# Side-chain swaps in a minibinder against a GYD domain protein

The target is a GYD domain-containing protein from the Terrabacteria group.

Target sequence: MGKYLIRASYTSEAWAAQIDNPQNRIEIVGKQMEALGCKIIEGYYTFGDDDIVIIVESPDNITTASMLMKVASSGALSNISTTVLIDPKDAVEALNKASDFNYIPATKQ

Starting binder sequence: SKKELLRKQGKAALKKERKAFDELAEKFEDYENGDDNTAEAYAGLSTTAINGLGTLARFSQLYAKDDPELKKEFDKEIAEMIALFVAIDKAGQ

Structure prediction before any mutation:
């Protein structure tokens, strides 16, 4: 299981539709994502460059790419992006490996 | 016309995404060769590939929904990005 930061913005038509029928779209989409084995861990509407920020737990990158492609092709979003998140434990492991790595750049040979 | 404008915009988008694909492929080659083989590099490669697929899917709907020839061009770019994405995903396992 991996974690992904998803940021998205709605079209004006999608905002108008939501105003006409207000619902918690994050909860609705979260239920739909269960079919792929995905779970929304955190989700917020935002007022800024993005309209929605969610953190999704997903089985793998392929599942996440499939979900993103489907949502992105819906016509409801003016923008969507995904960032693969690094578990802090993995980041610390990478730092430990870097600390032990003795690299001599080509400019110092 | 609006159709001509959408085709022009779609072709420009394809050219930009092709350049992004080539840059990603180069970075992945660096990753595979051990030149930049860190968890951060892998996460960056994965993020770029996933976003590239999403962007191509969105642009295909936006520009090529009613343009079968342009859709074929987007389908080709999507297929190539899928192949690169799968290679990146396997390399990180």

All structures and binding changes here come from computed predictions of each variant's interface, and none is measured.

## 1. I50V

In the starting binder, the first reference, Ile50 on helix 2 rests against target Asn61, Ala65 and Thr82. Is I50V predicted to make a better, worse or equivalent binder?

A far worse one, with no reliable bound arrangement. Valine is just one carbon smaller, which suggests that this spot must be filled closely.

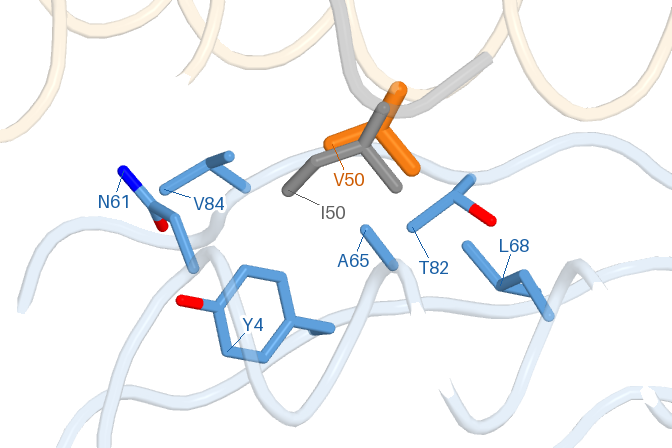
I50V, with the old side chain gray, the new one orange and target residues, including Asn61, Ala65 and Thr82, blue. Dashes in these pictures mark polar contacts in a single prediction; the text follows the consensus of the predictions, so the two can differ.

## 2. F85W

Binder Phe85, on helix 3, lies against the target's helical Asn61, Ile62 and Ala65. What does F85W do to predicted affinity?

It lowers it sharply, and the binder's placement becomes uncertain. Tryptophan's double ring may be too bulky here.

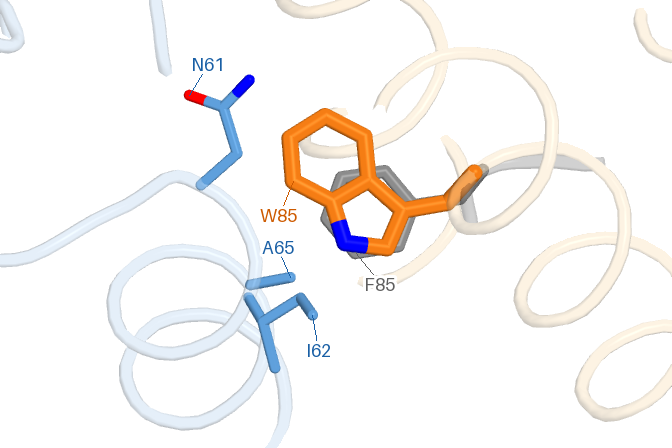
F85W, laid onto the reference pose, beside target Asn61, Ile62 and Ala65.

## 3. N51L

Binder Asn51 touches Ser81 and Thr82 on a target strand and hydrogen-bonds to the Thr82 backbone. Is the N51L design likely to gain or lose affinity?

It is predicted to lose a great deal, and no convincing complex emerges. Leucine is similar in size but cannot make that hydrogen bond, which probably anchors the helix.

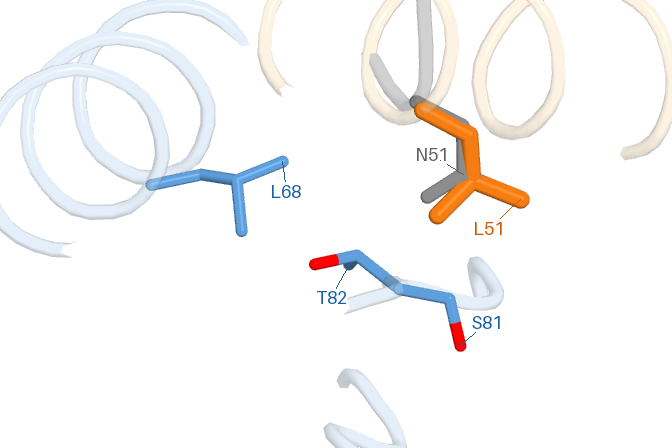
N51L, laid onto the reference pose, near target Leu68, Ser81 and Thr82.

## 4. E40F

Binder Glu40 only grazes Ile86 in a target loop. How does E40F affect predicted binding strength?

It increases, and this design becomes the reference. Phe40 settles against target Ile86, Ala91 and Ala94, a nonpolar patch that likely suits an aromatic ring better than a charged carboxylate.

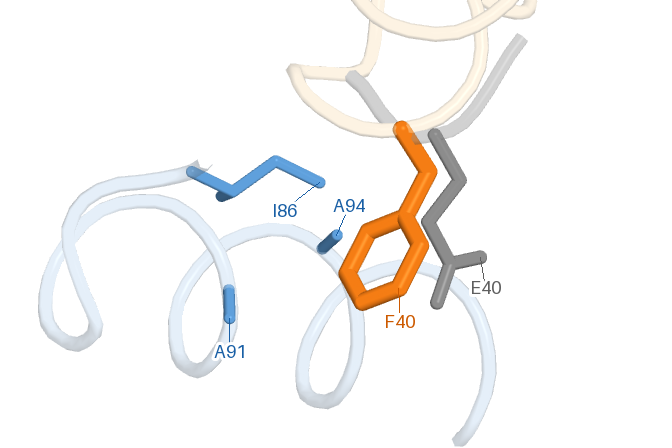
E40F with target Ile86, Ala91 and Ala94.

## 5. R58K

Binder Arg58 contacts target Ala72, Ser78 and Asn79 and hydrogen-bonds to the Ser78 backbone. Would R58K leave binding unaffected?

No, predicted binding drops. Lys58 keeps only the Ala72 contact, although binder Ile50 gains one with target Leu68. The charge is unchanged, so arginine's reach and hydrogen bonding seem to be what matter.

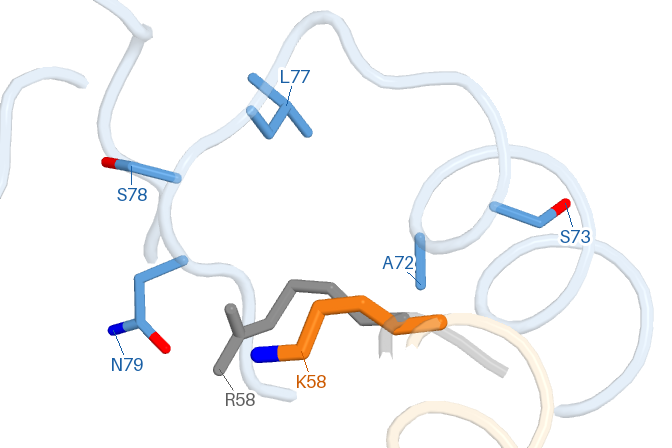
R58K with target Ala72, Ser78 and Asn79.

## 6. Y42H

Binder Tyr42 hydrogen-bonds to target Asn61. Should Y42H give a better, worse or equivalent binder?

A better one, by prediction, and the swap joins E40F in the reference. His42 hardly reaches target Asn61, which now hydrogen-bonds to binder Asp89 on helix 3. The smaller ring may allow this more favorable pairing.

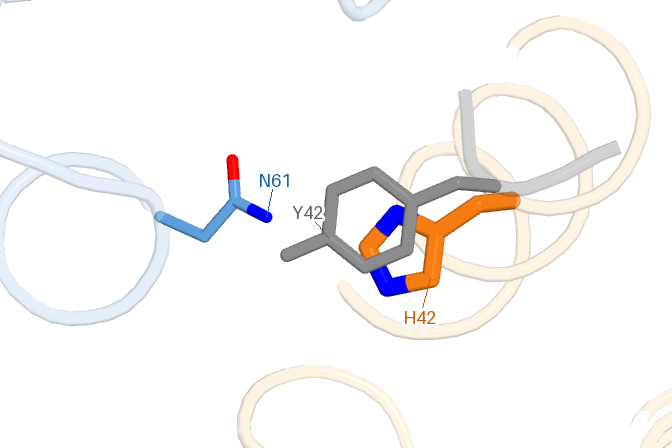
Y42H beside target Asn61.

## 7. G54Y

Binder Gly54 has only faint contact with the target's helical Leu68, Met69 and Ala72. What does G54Y do to affinity?

Predicted affinity falls steeply, leaving no trustworthy pose. Tyrosine's long, rigid ring and polar tip may fit poorly between the two proteins.

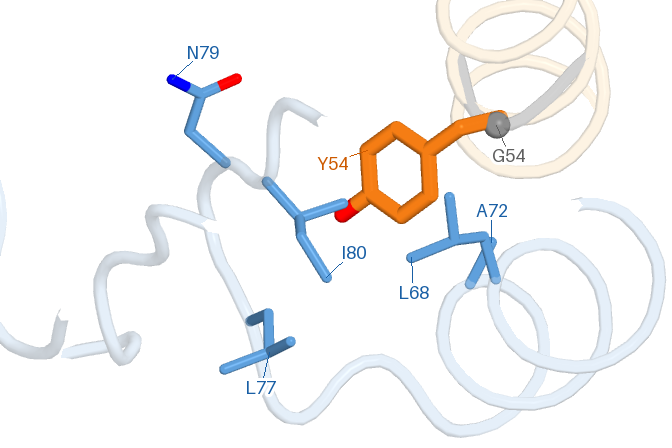
G54Y among target Leu68, Ala72, Leu77, Asn79 and Ile80.

## 8. R58W

Binder Arg58 spans target Ala72, Ser78 and Asn79, bonding to the Ser78 backbone. Is R58W likely to gain or lose affinity?

A loss is expected. Trp58 touches only Ser78 and makes no hydrogen bond to it. As with lysine, the likely cost is the missing link to the strand, which bulk does not replace.

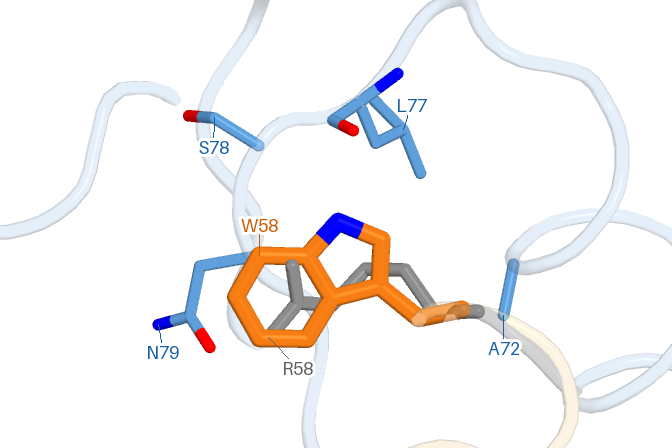
R58W with target Ala72, Ser78 and Asn79.

## 9. A57Q

Binder Ala57 sits against target Met69. What is the impact of A57Q on binding strength?

Computed binding weakens. Gln57 still meets Met69, so the contacts do not explain the drop. A larger, polar group may be less comfortable beside nonpolar methionine.

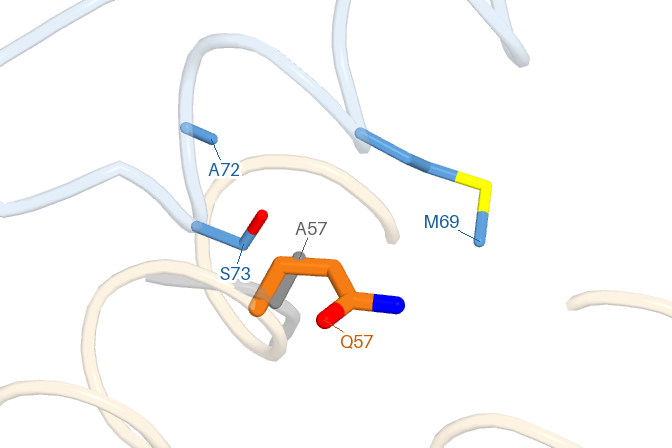
A57Q near target Met69, Ala72 and Ser73.

## 10. Q61N

Binder Gln61 leans on target Ser73. Is it true that Q61N would leave binding unaffected?

Yes, predicted binding is essentially the same, and the reference keeps glutamine. The shorter amide still reaches Ser73, apparently serving as well. Elsewhere, binder Ala43 loses contact with target Val84 at no evident cost.

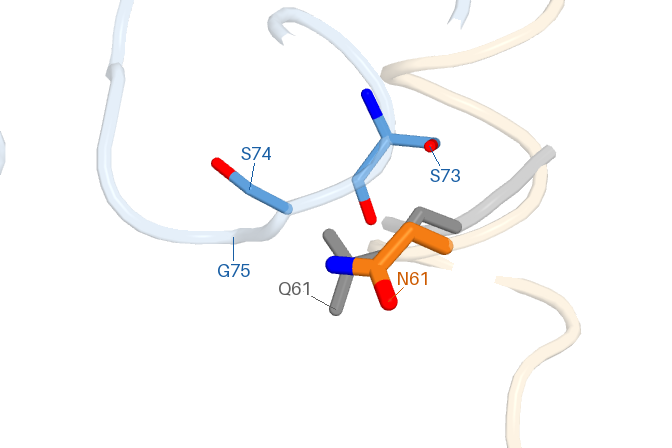
Q61N beside target Ser73, Ser74 and Gly75.

## 11. S46K

Binder Ser46 hydrogen-bonds to target Asn61. Does S46K make the binder better, worse or equivalent?

Far worse in the prediction, which cannot place it reliably on the target. A long, charged side chain is probably hard to bury here.

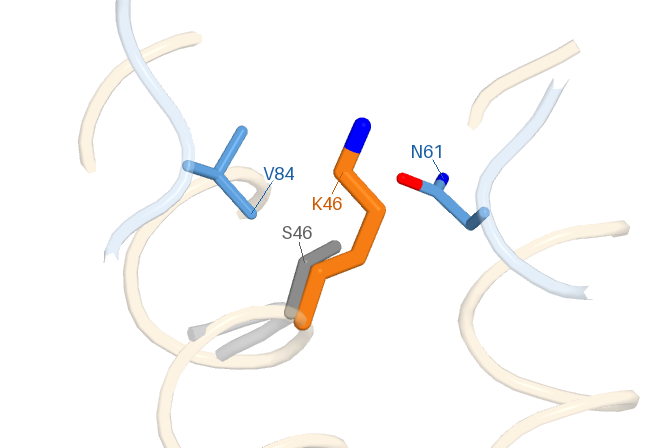
S46K with target Asn61 and Val84.

## 12. G54L

Binder Gly54 just brushes target Leu68, Met69 and Ala72. What does G54L do to predicted affinity?

It raises it, and the swap is carried forward. Leu54 nestles against target Leu68, Met69, Ile80 and Ser81, while binder Gln61 gains contact with target Gly75. Leucine seems to fill a largely nonpolar hollow between helix and strand that glycine leaves empty and tyrosine cannot fit.

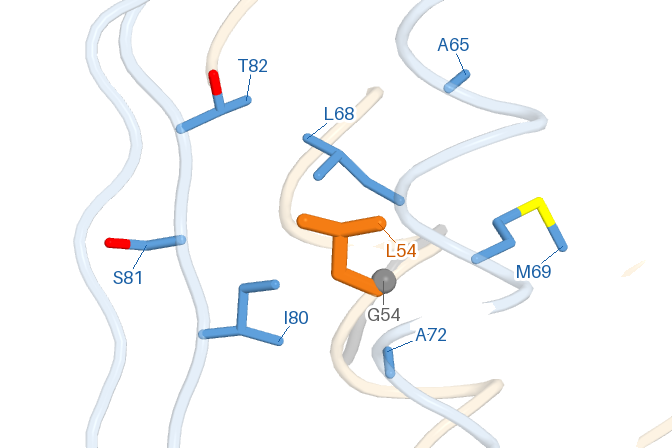
G54L among target Leu68, Met69, Ile80 and Ser81.

## 13. Q61N

With Leu54 in the reference, binder Gln61 touches target Ser73 and Gly75. Is Q61N now likely to gain or lose affinity?

Likely neither: predicted affinity holds, and the reference stays. The asparagine gives up Gly75 but still touches Ser73 and adds a hydrogen bond to its backbone, perhaps an even trade.

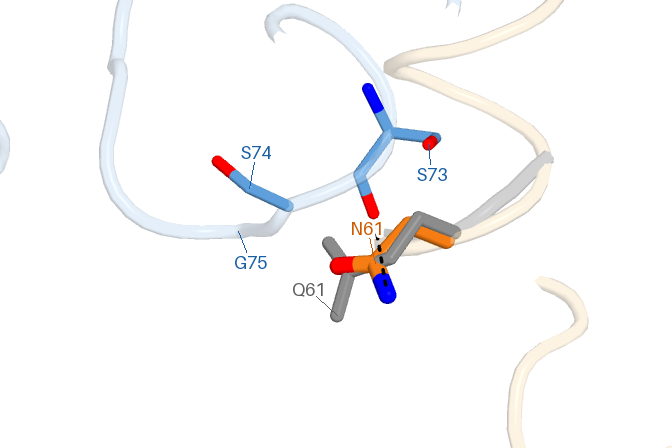
Q61N near target Ser73, Ser74 and Gly75.

## 14. L53W

Binder Leu53 presses against target Met69. How does L53W affect binding strength?

Predicted binding decreases greatly, with no dependable pose. Both side chains are hydrophobic, so crowding against the target helix is the likelier cause.

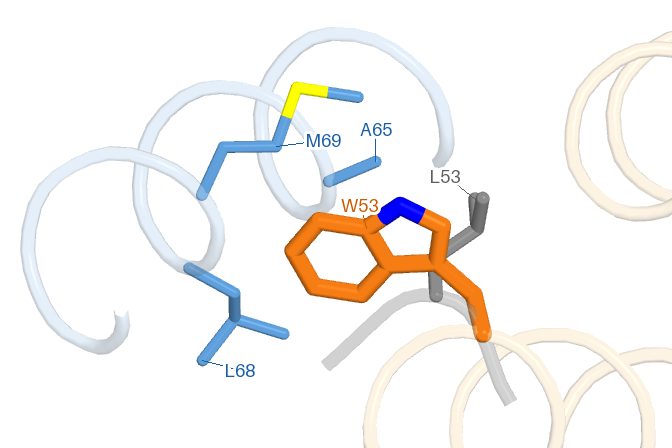
L53W with target Ala65, Leu68 and Met69.

## 15. Q61D

Binder Gln61 contacts target Ser73 and Gly75. Would binding be unaffected by Q61D?

No, it is predicted to drop. Asp61 touches only Ser73, and binder Leu54 loses contact with target Met69. Since similarly sized asparagine is tolerated, the negative charge or the missing hydrogen-bond donor is probably responsible.

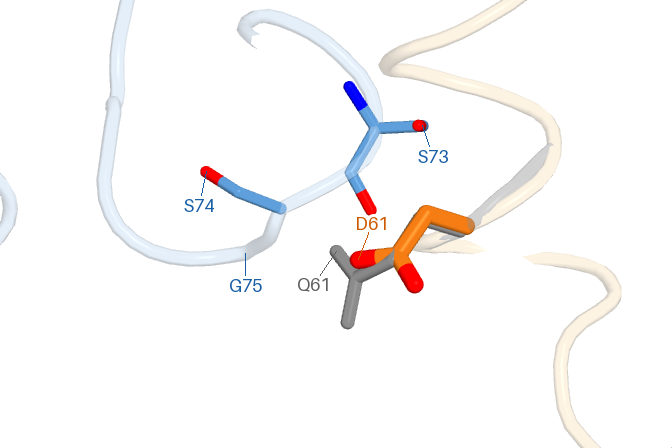
Q61D beside target Ser73, Ser74 and Gly75.

## 16. F40E

Binder Phe40 covers target Ile86, Ala91 and Ala94. Is the F40E design better, worse or equivalent?

It is predicted to bind worse. Glu40 retains only Ile86, supporting the idea that this patch rewards a nonpolar partner.

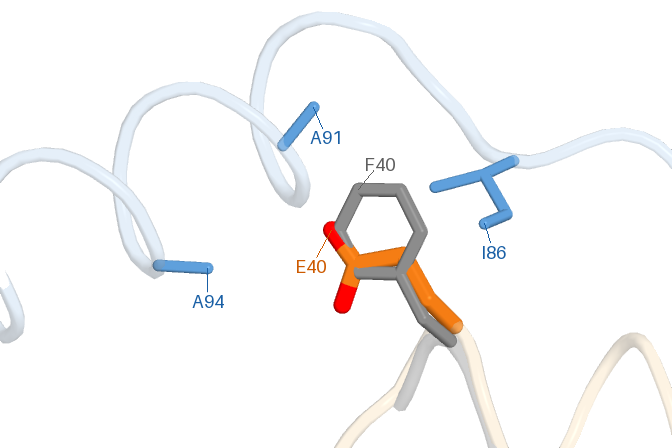
F40E with target Ile86, Ala91 and Ala94.

## 17. S46I

Binder Ser46 shares a hydrogen bond with target Asn61. What does S46I do to affinity?

Predicted affinity rises, making this design the reference. Ile46 forfeits the hydrogen bond but fits against target Asn61 and Val84. Together with the lysine result, this suggests a site that prefers compact, nonpolar bulk.

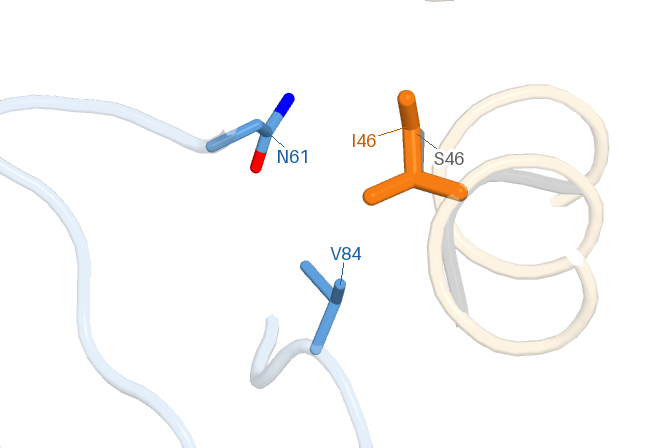
S46I with target Asn61 and Val84.

## 18. F40M

Binder Phe40 lies across target Ile86, Ala91 and Ala94. Is F40M likely to gain or lose affinity?

Probably neither: computed affinity holds steady, and Phe40 stays. Met40 touches only Ile86, just as glutamate does, so contacts alone do not separate the two. Nonpolar character may matter more than reaching both alanines.

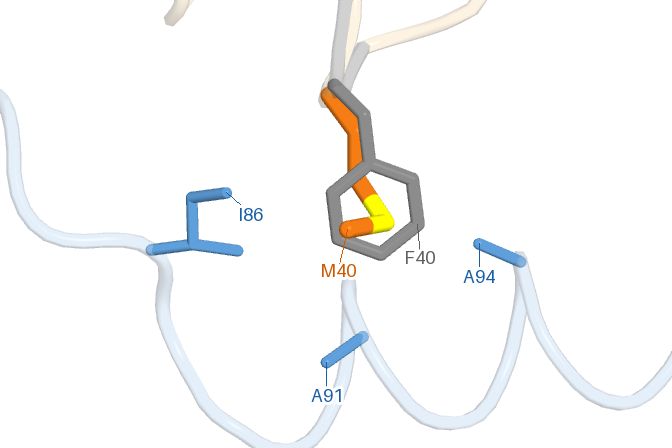
F40M near target Ile86, Ala91 and Ala94.

## What this target wants from a binder

The best design overall is design 17, which carries E40F/Y42H/S46I/G54L. Its complex is confidently modelled, and it is predicted to bind far better than the starting binder.

Final sequence: SKKELLRKQGKAALKKERKAFDELAEKFEDYENGDDNTAFAHAGLITTAINGLLTLARFSQLYAKDDPELKKEFDKEIAEMIALFVAIDKAGQ

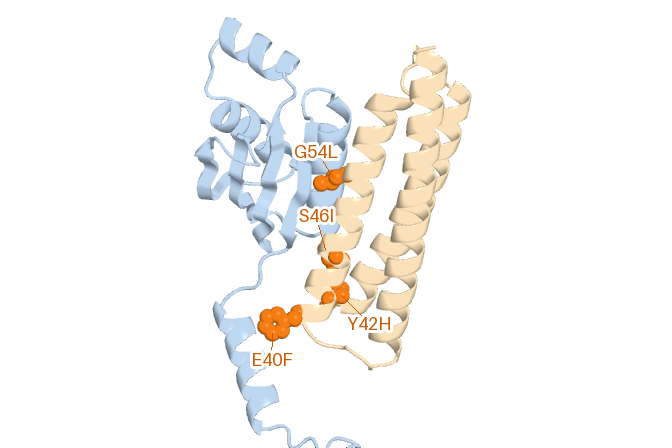
The whole final complex, with the target pale blue, the binder pale orange and the E40F/Y42H/S46I/G54L side chains as orange spheres.

Binder helix 2 carries most of the interface, helped by Phe85 and Asp89 on helix 3. The predictions favor closely fitted nonpolar side chains at its center: isoleucine at binder positions 46 and 50, leucine at 53 and 54, alanine at 57 and phenylalanine at 85. At position 40, either phenylalanine or methionine suits the patch around target Ile86.

They also favor polar groups that reach the target's strand backbone. Binder Asn51 bonds to target Thr82 and binder Arg58 to target Ser78, while binder Thr47, never varied, bonds to target Val84. Binder position 61 does best with a neutral amide, and histidine is preferred to tyrosine at 42, possibly because binder Asp89 can then engage target Asn61.

The predictions argue against larger aromatic rings at binder positions 53, 54 and 85, shrinking Ile50, putting glutamine at 57 and giving up the hydrogen bonds of Asn51 or Arg58. They likewise disfavor the charged residues tried at 40, 46 and 61.